Nanobody variants against methionine–tRNA ligase

Target sequence: MGIDEADISPERFLEDVEMRIGEIRSAERFPEARKDVYKLTVDFGSETRRSAAGLTDLYDPDDLVGRQVVAVVNLGTVTIAGFESECLVTGVDTGGGEVVHLQPEREVENGSRVY

Starting nanobody: EVQLVESGGGLVQPGGSLRLSCAASGRRLRHYPTAWYRQAPGKGRELVAGISIRDYTNYADSVKGRFTISRDNAKNTLYLQMNSLRPEDTAVYYCAAKFPIYGSGFDDRPGYFDYWGQGTLVTVSS

Structure prediction before any mutation:
Amino acid sequence: MGIDEADISPERFLEDVEMRIGEIRSAERFPEARKDVYKLTVDFGSETRRSAAGLTDLYDPDDLVGRQVVAVVNLGTVTIAGFESECLVTGVDTGGGEVVHLQPEREVENGSRVY
Amino acid sequence: EVQLVESGGGLVQPGGSLRLSCAASGRRLRHYPTAWYRQAPGKGRELVAGISIRDYTNYADSVKGRFTISRDNAKNTLYLQMNSLRPEDTAVYYCAAKFPIYGSGFDDRPGYFDYWGQGTLVTVSS
């Protein structure tokens, strides 16, 4: 797998995709969901949003609380088993299907814009 | 919005080979974990082989060493090369794809896959 998507302008990235740093305030199991996801609340400073996140393979809920994450906040809302997910917590597949979440290397202000 | 169409099934004698194809449209398969499942008469669907977006593969024990999953991103097609076929391989074979954003891990349960083809019948009989 390589770098192979078509180029876009830098303005399109900055203006069309909104990524922010958030802090996980709660994480709980979601057995009603067909997919293995946690129900999260994520604090962006100015507001808190809910997220269904596929972090169940490598993390316990207690391990997630207090972590900063990189989230996409302008994809709209997705409903999963009656739960509204309002942002996408980003991650990387380890090659075995487990997901490692992304975070800033050092603590930053919640709500900080990623560019 | 991914549409999946399987082909390549048919009647083959024991010990023979077949190559199944799964042509995808609507979206580029390289962004999706994909798998082959099969369903024999009177049984549930079982995982045959899976391939991740990073090309990690896994196989059911019953097919290891005989079957090979692969993906051709330029043709937007998933393949299953089936060698040394046995009568117990007789089944309808399904192509499946998972939308990666709303789930974690790779799981052999069919409910973890979001998109399914209609299936292609493989019959292994002398």

The target is methionine–tRNA ligase, possibly a single domain of it. The site mixes strands and loops. Its hydrophobic residues include V78, I80 and L88, while the loops supply basic R34 and K35, acidic D4, E5, D36 and D57, and a glycine-rich stretch, T94 to G97, that follows D93.

Structures and binding outcomes alike are in silico predictions, based on how a model rates the interface. Numbering is sequential along each chain and follows no antibody scheme. Each mutant is made from, and compared with, the best design so far, called the incumbent. The first incumbent is the starting nanobody, which the model cannot place on the target with confidence.

R30→N/G103→F is computed to be unfavorable. The binder gives up a positive charge in CDR1, and a flexible CDR3 glycine becomes a bulky aromatic residue. Neither the incumbent nor the mutant has a dependable pose, so the decline cannot be traced to any contact.

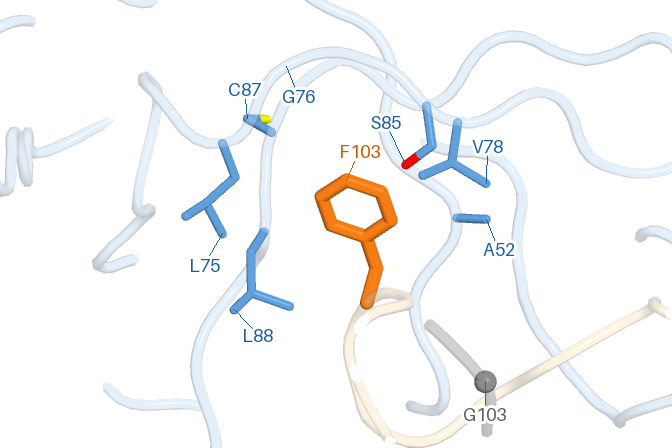
G103→F near target V78, S85 and L88, with the earlier binder laid onto the new pose, the old side chain gray, the new one orange and target residues blue. These views use one predicted model apiece and draw its polar contacts as dashes; the text follows the consensus of the predictions, so the two can differ.

R28→K/R30→H is expected to hurt. Both replacements lie in CDR1, where lysine keeps the charge at position 28 and histidine makes position 30 shorter and mostly neutral. The placement remains uncertain and offers no structural explanation. The starting nanobody stays.

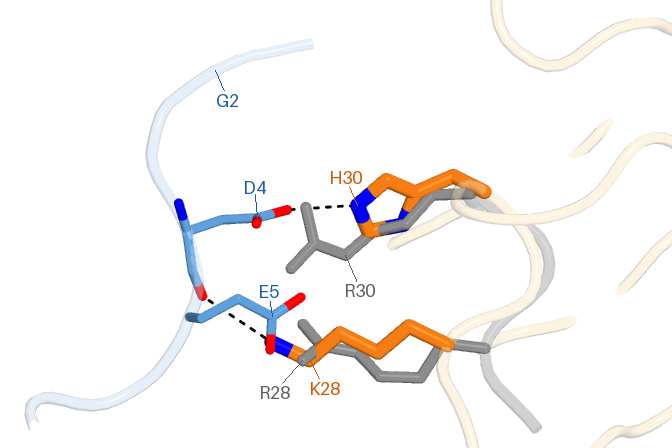
R28→K and R30→H with target G2, D4 and E5.

I53→V/Y102→F is computed to be about neutral. These are conservative replacements, trimming a carbon from a CDR2 side chain and the hydroxyl from a CDR3 ring. The binder still has no settled position on the target, and neither is carried forward.

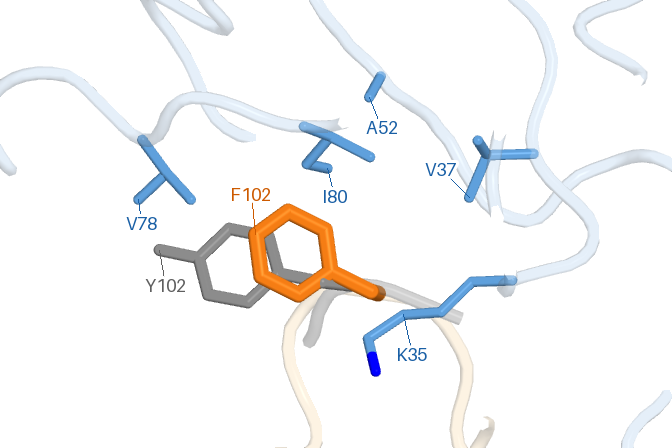
Y102→F with target K35, V37, A52, V78 and I80.

For H31→N/Y102→D/G103→Y, the computed effect is unfavorable. A CDR1 imidazole becomes an amide, while in CDR3 the tyrosine effectively moves one place along and leaves an acid behind. Without a reliable pose before or after, the cause is unresolved.

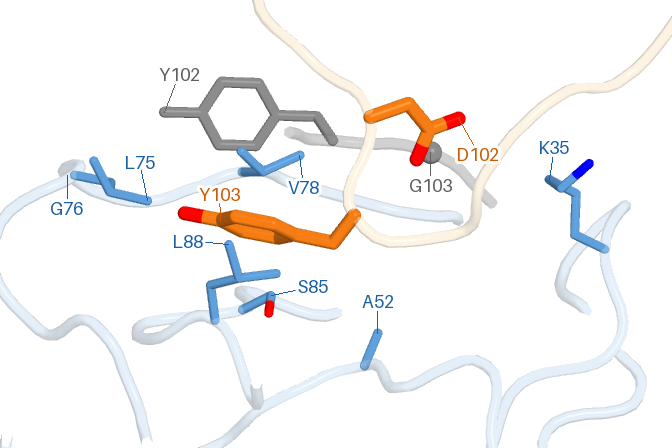
Y102→D and G103→Y near target K35, V78 and L88, with the earlier binder laid onto the new pose.

I101→V/Y102→V/G105→L is expected to hurt binding. CDR3 loses an aromatic ring and a glycine and now carries adjacent β-branched residues. That could restrict the shapes open to the loop, but the modelled complex is too uncertain to confirm it. The incumbent is unchanged.

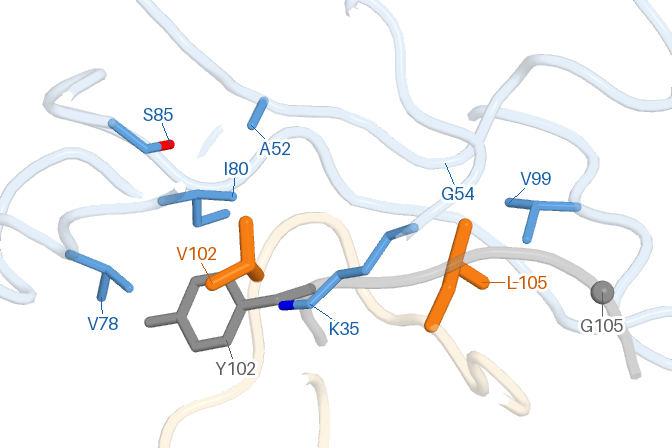
Y102→V and G105→L with target K35, V78, I80 and V99.

R54→N/G111→D is computed to be strongly favorable, and the binder now takes a confident pose. In CDR2, N54 rests against target M1 and D93 and hydrogen bonds to both the side chain and the backbone of D93. In CDR3, D111 lies against target R34, with a backbone hydrogen bond between them. A compact amide may fit beside target D93 better than a long arginine, and an acid plausibly suits the surroundings of R34, though the two effects cannot be separated. This mutant becomes the incumbent.

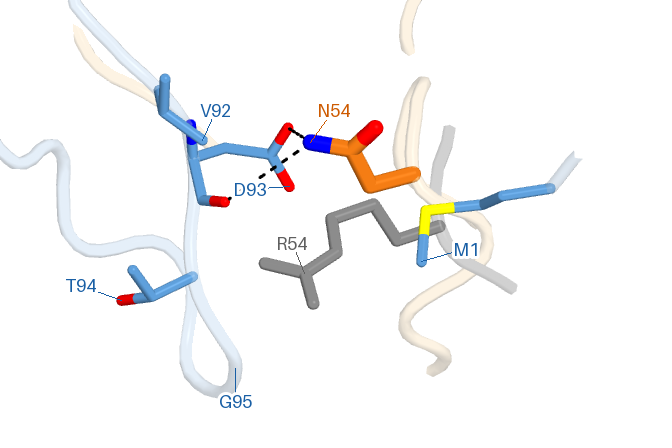
R54→N with target M1, D93, T94 and G95.

R30→S/D107→I/D111→E is expected to make little difference. Serine gives up the salt bridges from binder R30 to target D4 and E5. Isoleucine removes an acid that sits close to target D36, but finds no lasting contact itself. Binder E111 still leans on target R34, without the backbone hydrogen bond. Relief of charge repulsion may offset the losses, or none of these contacts may count for much. The incumbent stays.

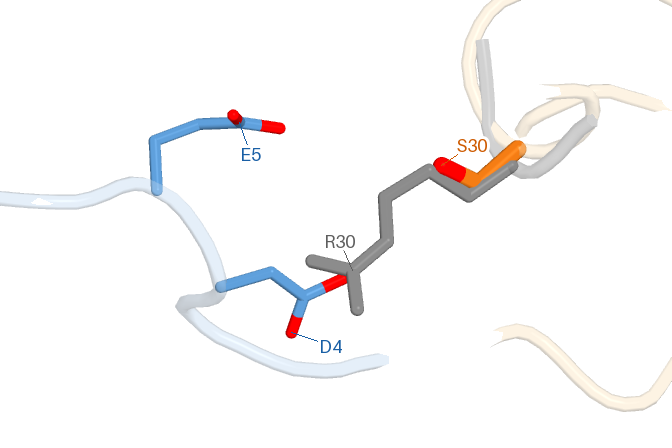
R30→S with target D4 and E5.

N54→A/G103→T is computed to be strongly unfavorable. Alanine still touches target D93, but loses the hydrogen bonds of asparagine and its contact with target M1. Binder G103 grazes target K35, V37 and G54, whereas threonine holds no steady contact. Elsewhere binder I101 gains target V78, but Y102 parts from target S85, Y112 parts from target D36, and D111 loses its backbone bond to target R34. Lost polar anchoring in CDR2, a CDR3 displaced by a branched residue, or both could be responsible.

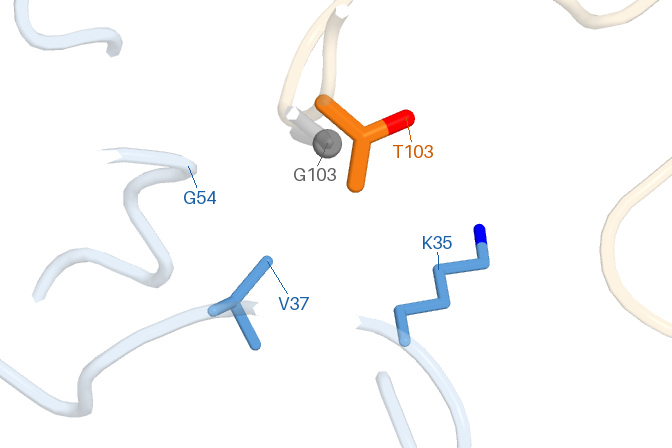
G103→T with target K35, V37 and G54.

I101→L/G103→R is expected to help. Leucine keeps the hydrophobic contact that isoleucine makes with target L88. Arginine reaches much farther than glycine, lying along target K35, D36 and G54, hydrogen bonding to T56 and the D36 backbone, and forming a salt bridge with D57. Binder Y102 trades its packing against target I80 and S85 for a backbone bond with G54. Binder Y112 gains a backbone bond to target K35, and binder D107 no longer sits close to target D36. The new polar network is a plausible cause, although leucine may contribute. Both replacements enter the incumbent.

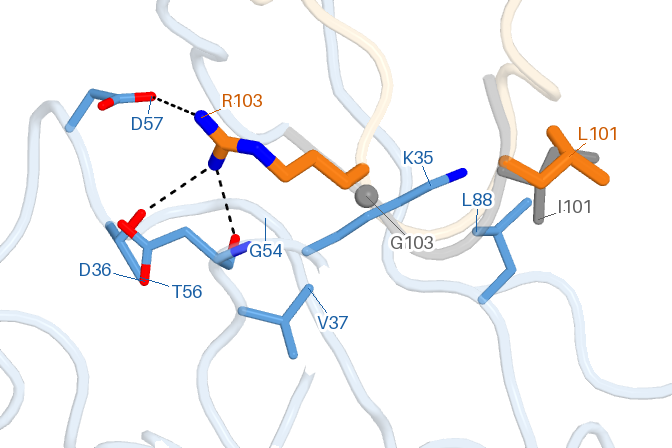
I101→L and G103→R with target K35, D36, T56, D57 and L88.

With S52→K/L101→V, predicted binding is hurt badly, and the model can no longer place the binder reliably. In the incumbent, S52 of CDR2 hydrogen bonds to target D93 and L101 meets target L88. Lysine may be too long for the space beside D93 despite its complementary charge, and valine may be too short to reach L88. Neither inference can be checked without a pose.

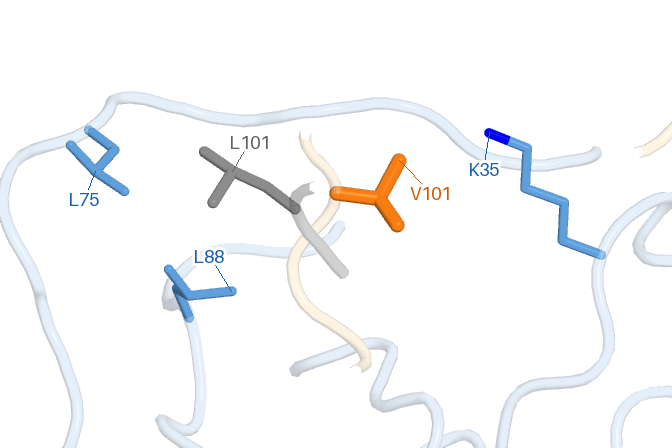
L101→V near target K35, L75 and L88, with the mutant laid onto the earlier design's pose.

R103→G/F106→K/D107→F is computed to be favorable. The return to glycine removes the arginine network, leaving light contact with target V37, G54 and V99. However, binder K106 takes over the salt bridge to target D57 and presses against G97, which phenylalanine only brushes. Position 107 has no steady partner before or after. Binder G105 gains a backbone-to-backbone bond with target G97, and Y102 regains target S85, while hydrogen bonds from binder D55, Y102 and Y112 to target M1, G54 and K35, respectively, disappear. Reaching target D57 from position 106 may let CDR3 settle against the glycine-rich loop. All three replacements are carried forward.

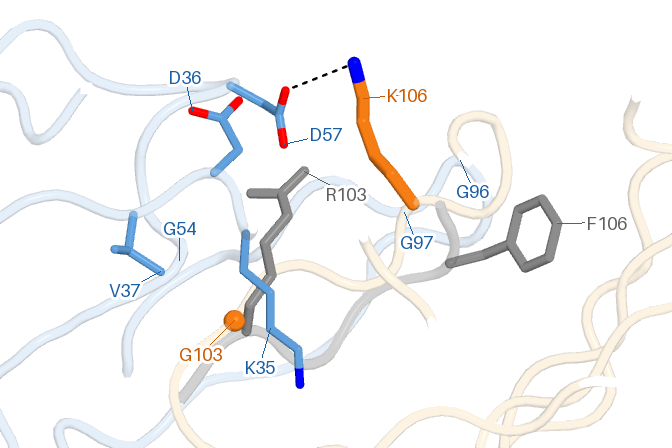
R103→G and F106→K with target D36, G54, D57 and G97.

R30→K/F113→E is expected neither to help nor to hurt. Lysine preserves the salt bridges to target D4 and E5. In CDR3, E113 makes a backbone hydrogen bond to target R34, which F113 only skims. Binder F99, S104 and Y112 add hydrogen bonds to target K35, D57 and R34, respectively. The extra bonds bring no evident gain, so the contacts do not explain this result, and the incumbent stays.

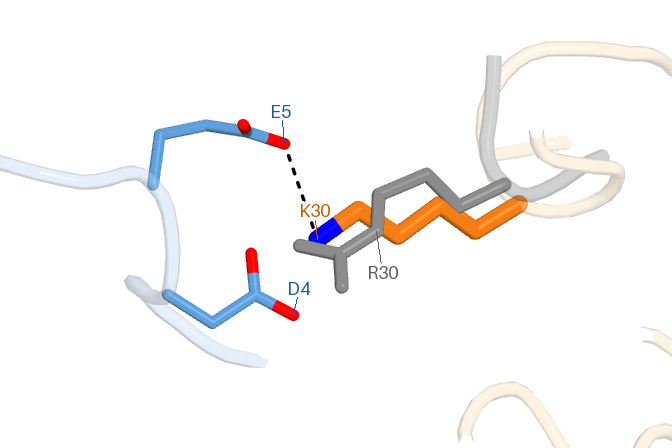
R30→K with target D4 and E5.

The computed effect of D55→G/G103→S/F107→Y is roughly neutral. Glycine drops a faint contact between CDR2 and target M1. Binder S103 settles against target K35 and Y107 against target G96, while binder S104 and Y112 gain hydrogen bonds with target D36. A small polar residue thus seems tolerated at position 103, and the new bonds may only repay the cost of shedding water. The mutant is not kept.

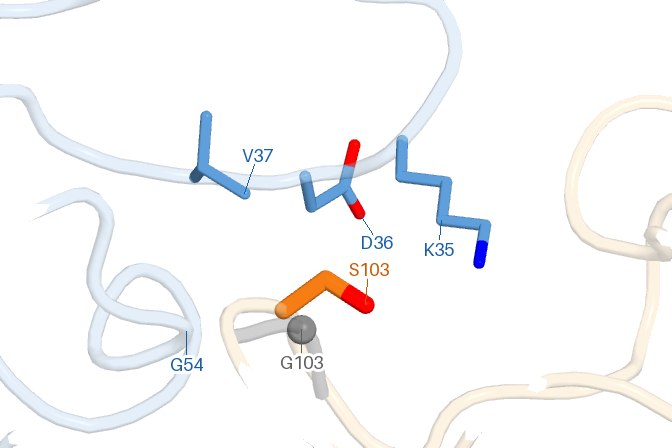
G103→S with target K35, D36, V37 and G54.

Y56→S/F99→W leaves expected binding about where it is. In CDR2, tyrosine covers target T94 and G95, while serine reaches only G95. In CDR3, tryptophan touches target K35 as lightly as phenylalanine does, and packing against target R34 passes from binder Y112 to D111. The ring at position 56 appears dispensable in this combination, but the incumbent holds.

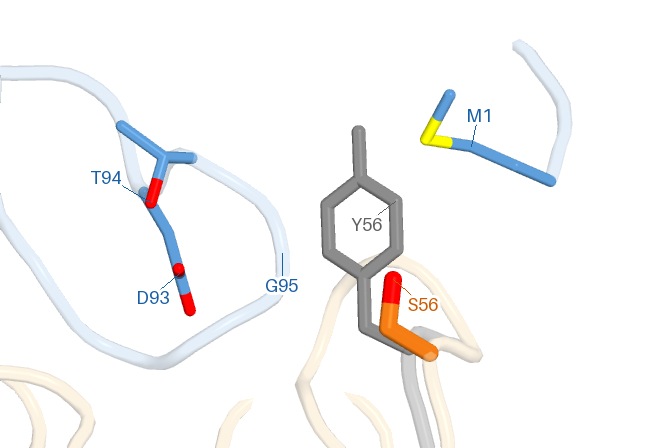
Y56→S with target M1, D93, T94 and G95.

L101→R/D114→F is expected to hurt greatly. Arginine still lies against target L88, but brings a charge to a hydrophobic partner. Phenylalanine removes the salt bridges from binder D114 to target R34 and K35, keeping only a glancing contact with K35. Binder K106 also leaves target G97, and both the D111 backbone bond and the Y112 packing at target R34 are lost. Each replacement mismatches the chemistry it faces, so either could account for the decline.

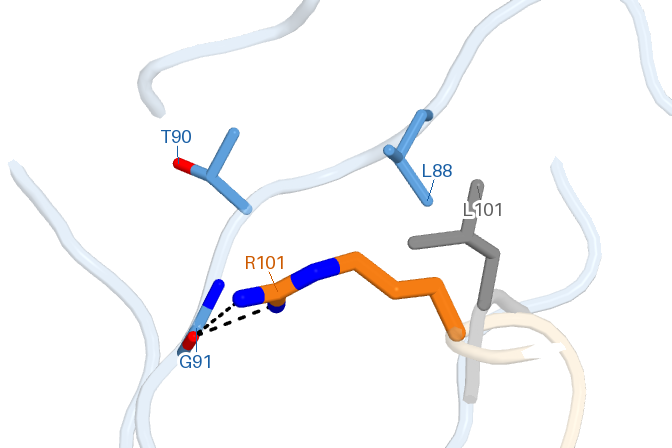
L101→R with target L88, T90 and G91.

R30→S/S52→N is computed to be close to neutral and is not adopted. Serine again forfeits the salt bridges to target D4 and E5. Binder N52 hydrogen bonds to target D93, which S52 touches only lightly in this incumbent, and binder D55 bonds to the backbone of target M1. The CDR2 gains may compensate, although this second neutral result with S30 suggests that the CDR1 salt bridges contribute little.

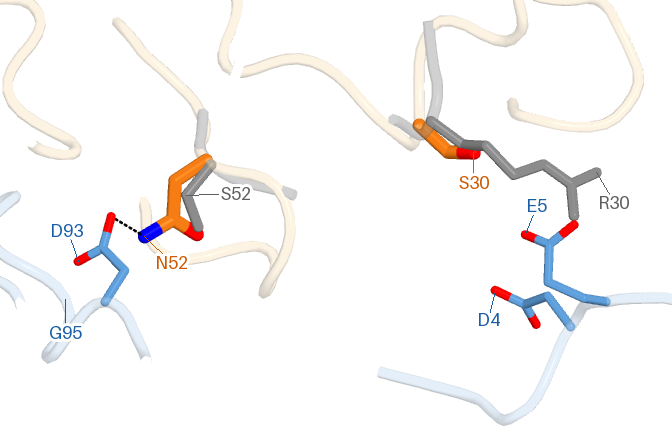
R30→S and S52→N with target D4, E5, D93 and G95.

The best design overall is the incumbent carrying R54→N/I101→L/F106→K/D107→F/G111→D. It has a confident modelled interface, and its binding is computed to be far more favorable than that of the start.

Final nanobody: EVQLVESGGGLVQPGGSLRLSCAASGRRLRHYPTAWYRQAPGKGRELVAGISINDYTNYADSVKGRFTISRDNAKNTLYLQMNSLRPEDTAVYYCAAKFPLYGSGKFDRPDYFDYWGQGTLVTVSS

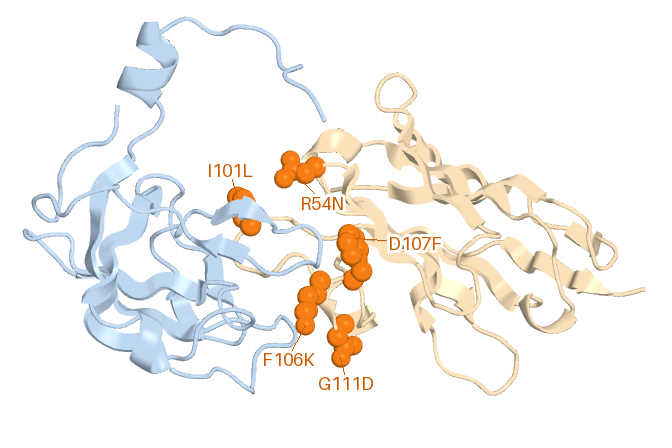
The whole final complex, with the target pale blue, the binder pale orange and side chains that differ from the start as orange spheres.

The predictions favor a binder whose CDR3 matches several kinds of surface. Leucine at 101 and tyrosine at 102 cover target L88, with the tyrosine extending to V78 and S85. A cation reaches target D57, from position 106 in the best design, while glycine at 105 pairs with the backbone of target G97. Acids at 111 and 114 and tyrosine at 112 engage the target loop from R34 to D36. In CDR2, the predictions favor compact polar side chains near target M1 and D93: asparagine at 54 and serine or asparagine at 52.

Binder R30 and H31 meet the acidic patch at target D4 and E5, and Y56 covers target T94 and G95, but positions 30 and 56 both appear to accept serine. The predictions argue against lysine at 52, arginine or alanine at 54, valine or arginine at 101, threonine at 103 and loss of the acid at 114. Each of these cautions comes from a mutant with several replacements, so none is established for a single position alone.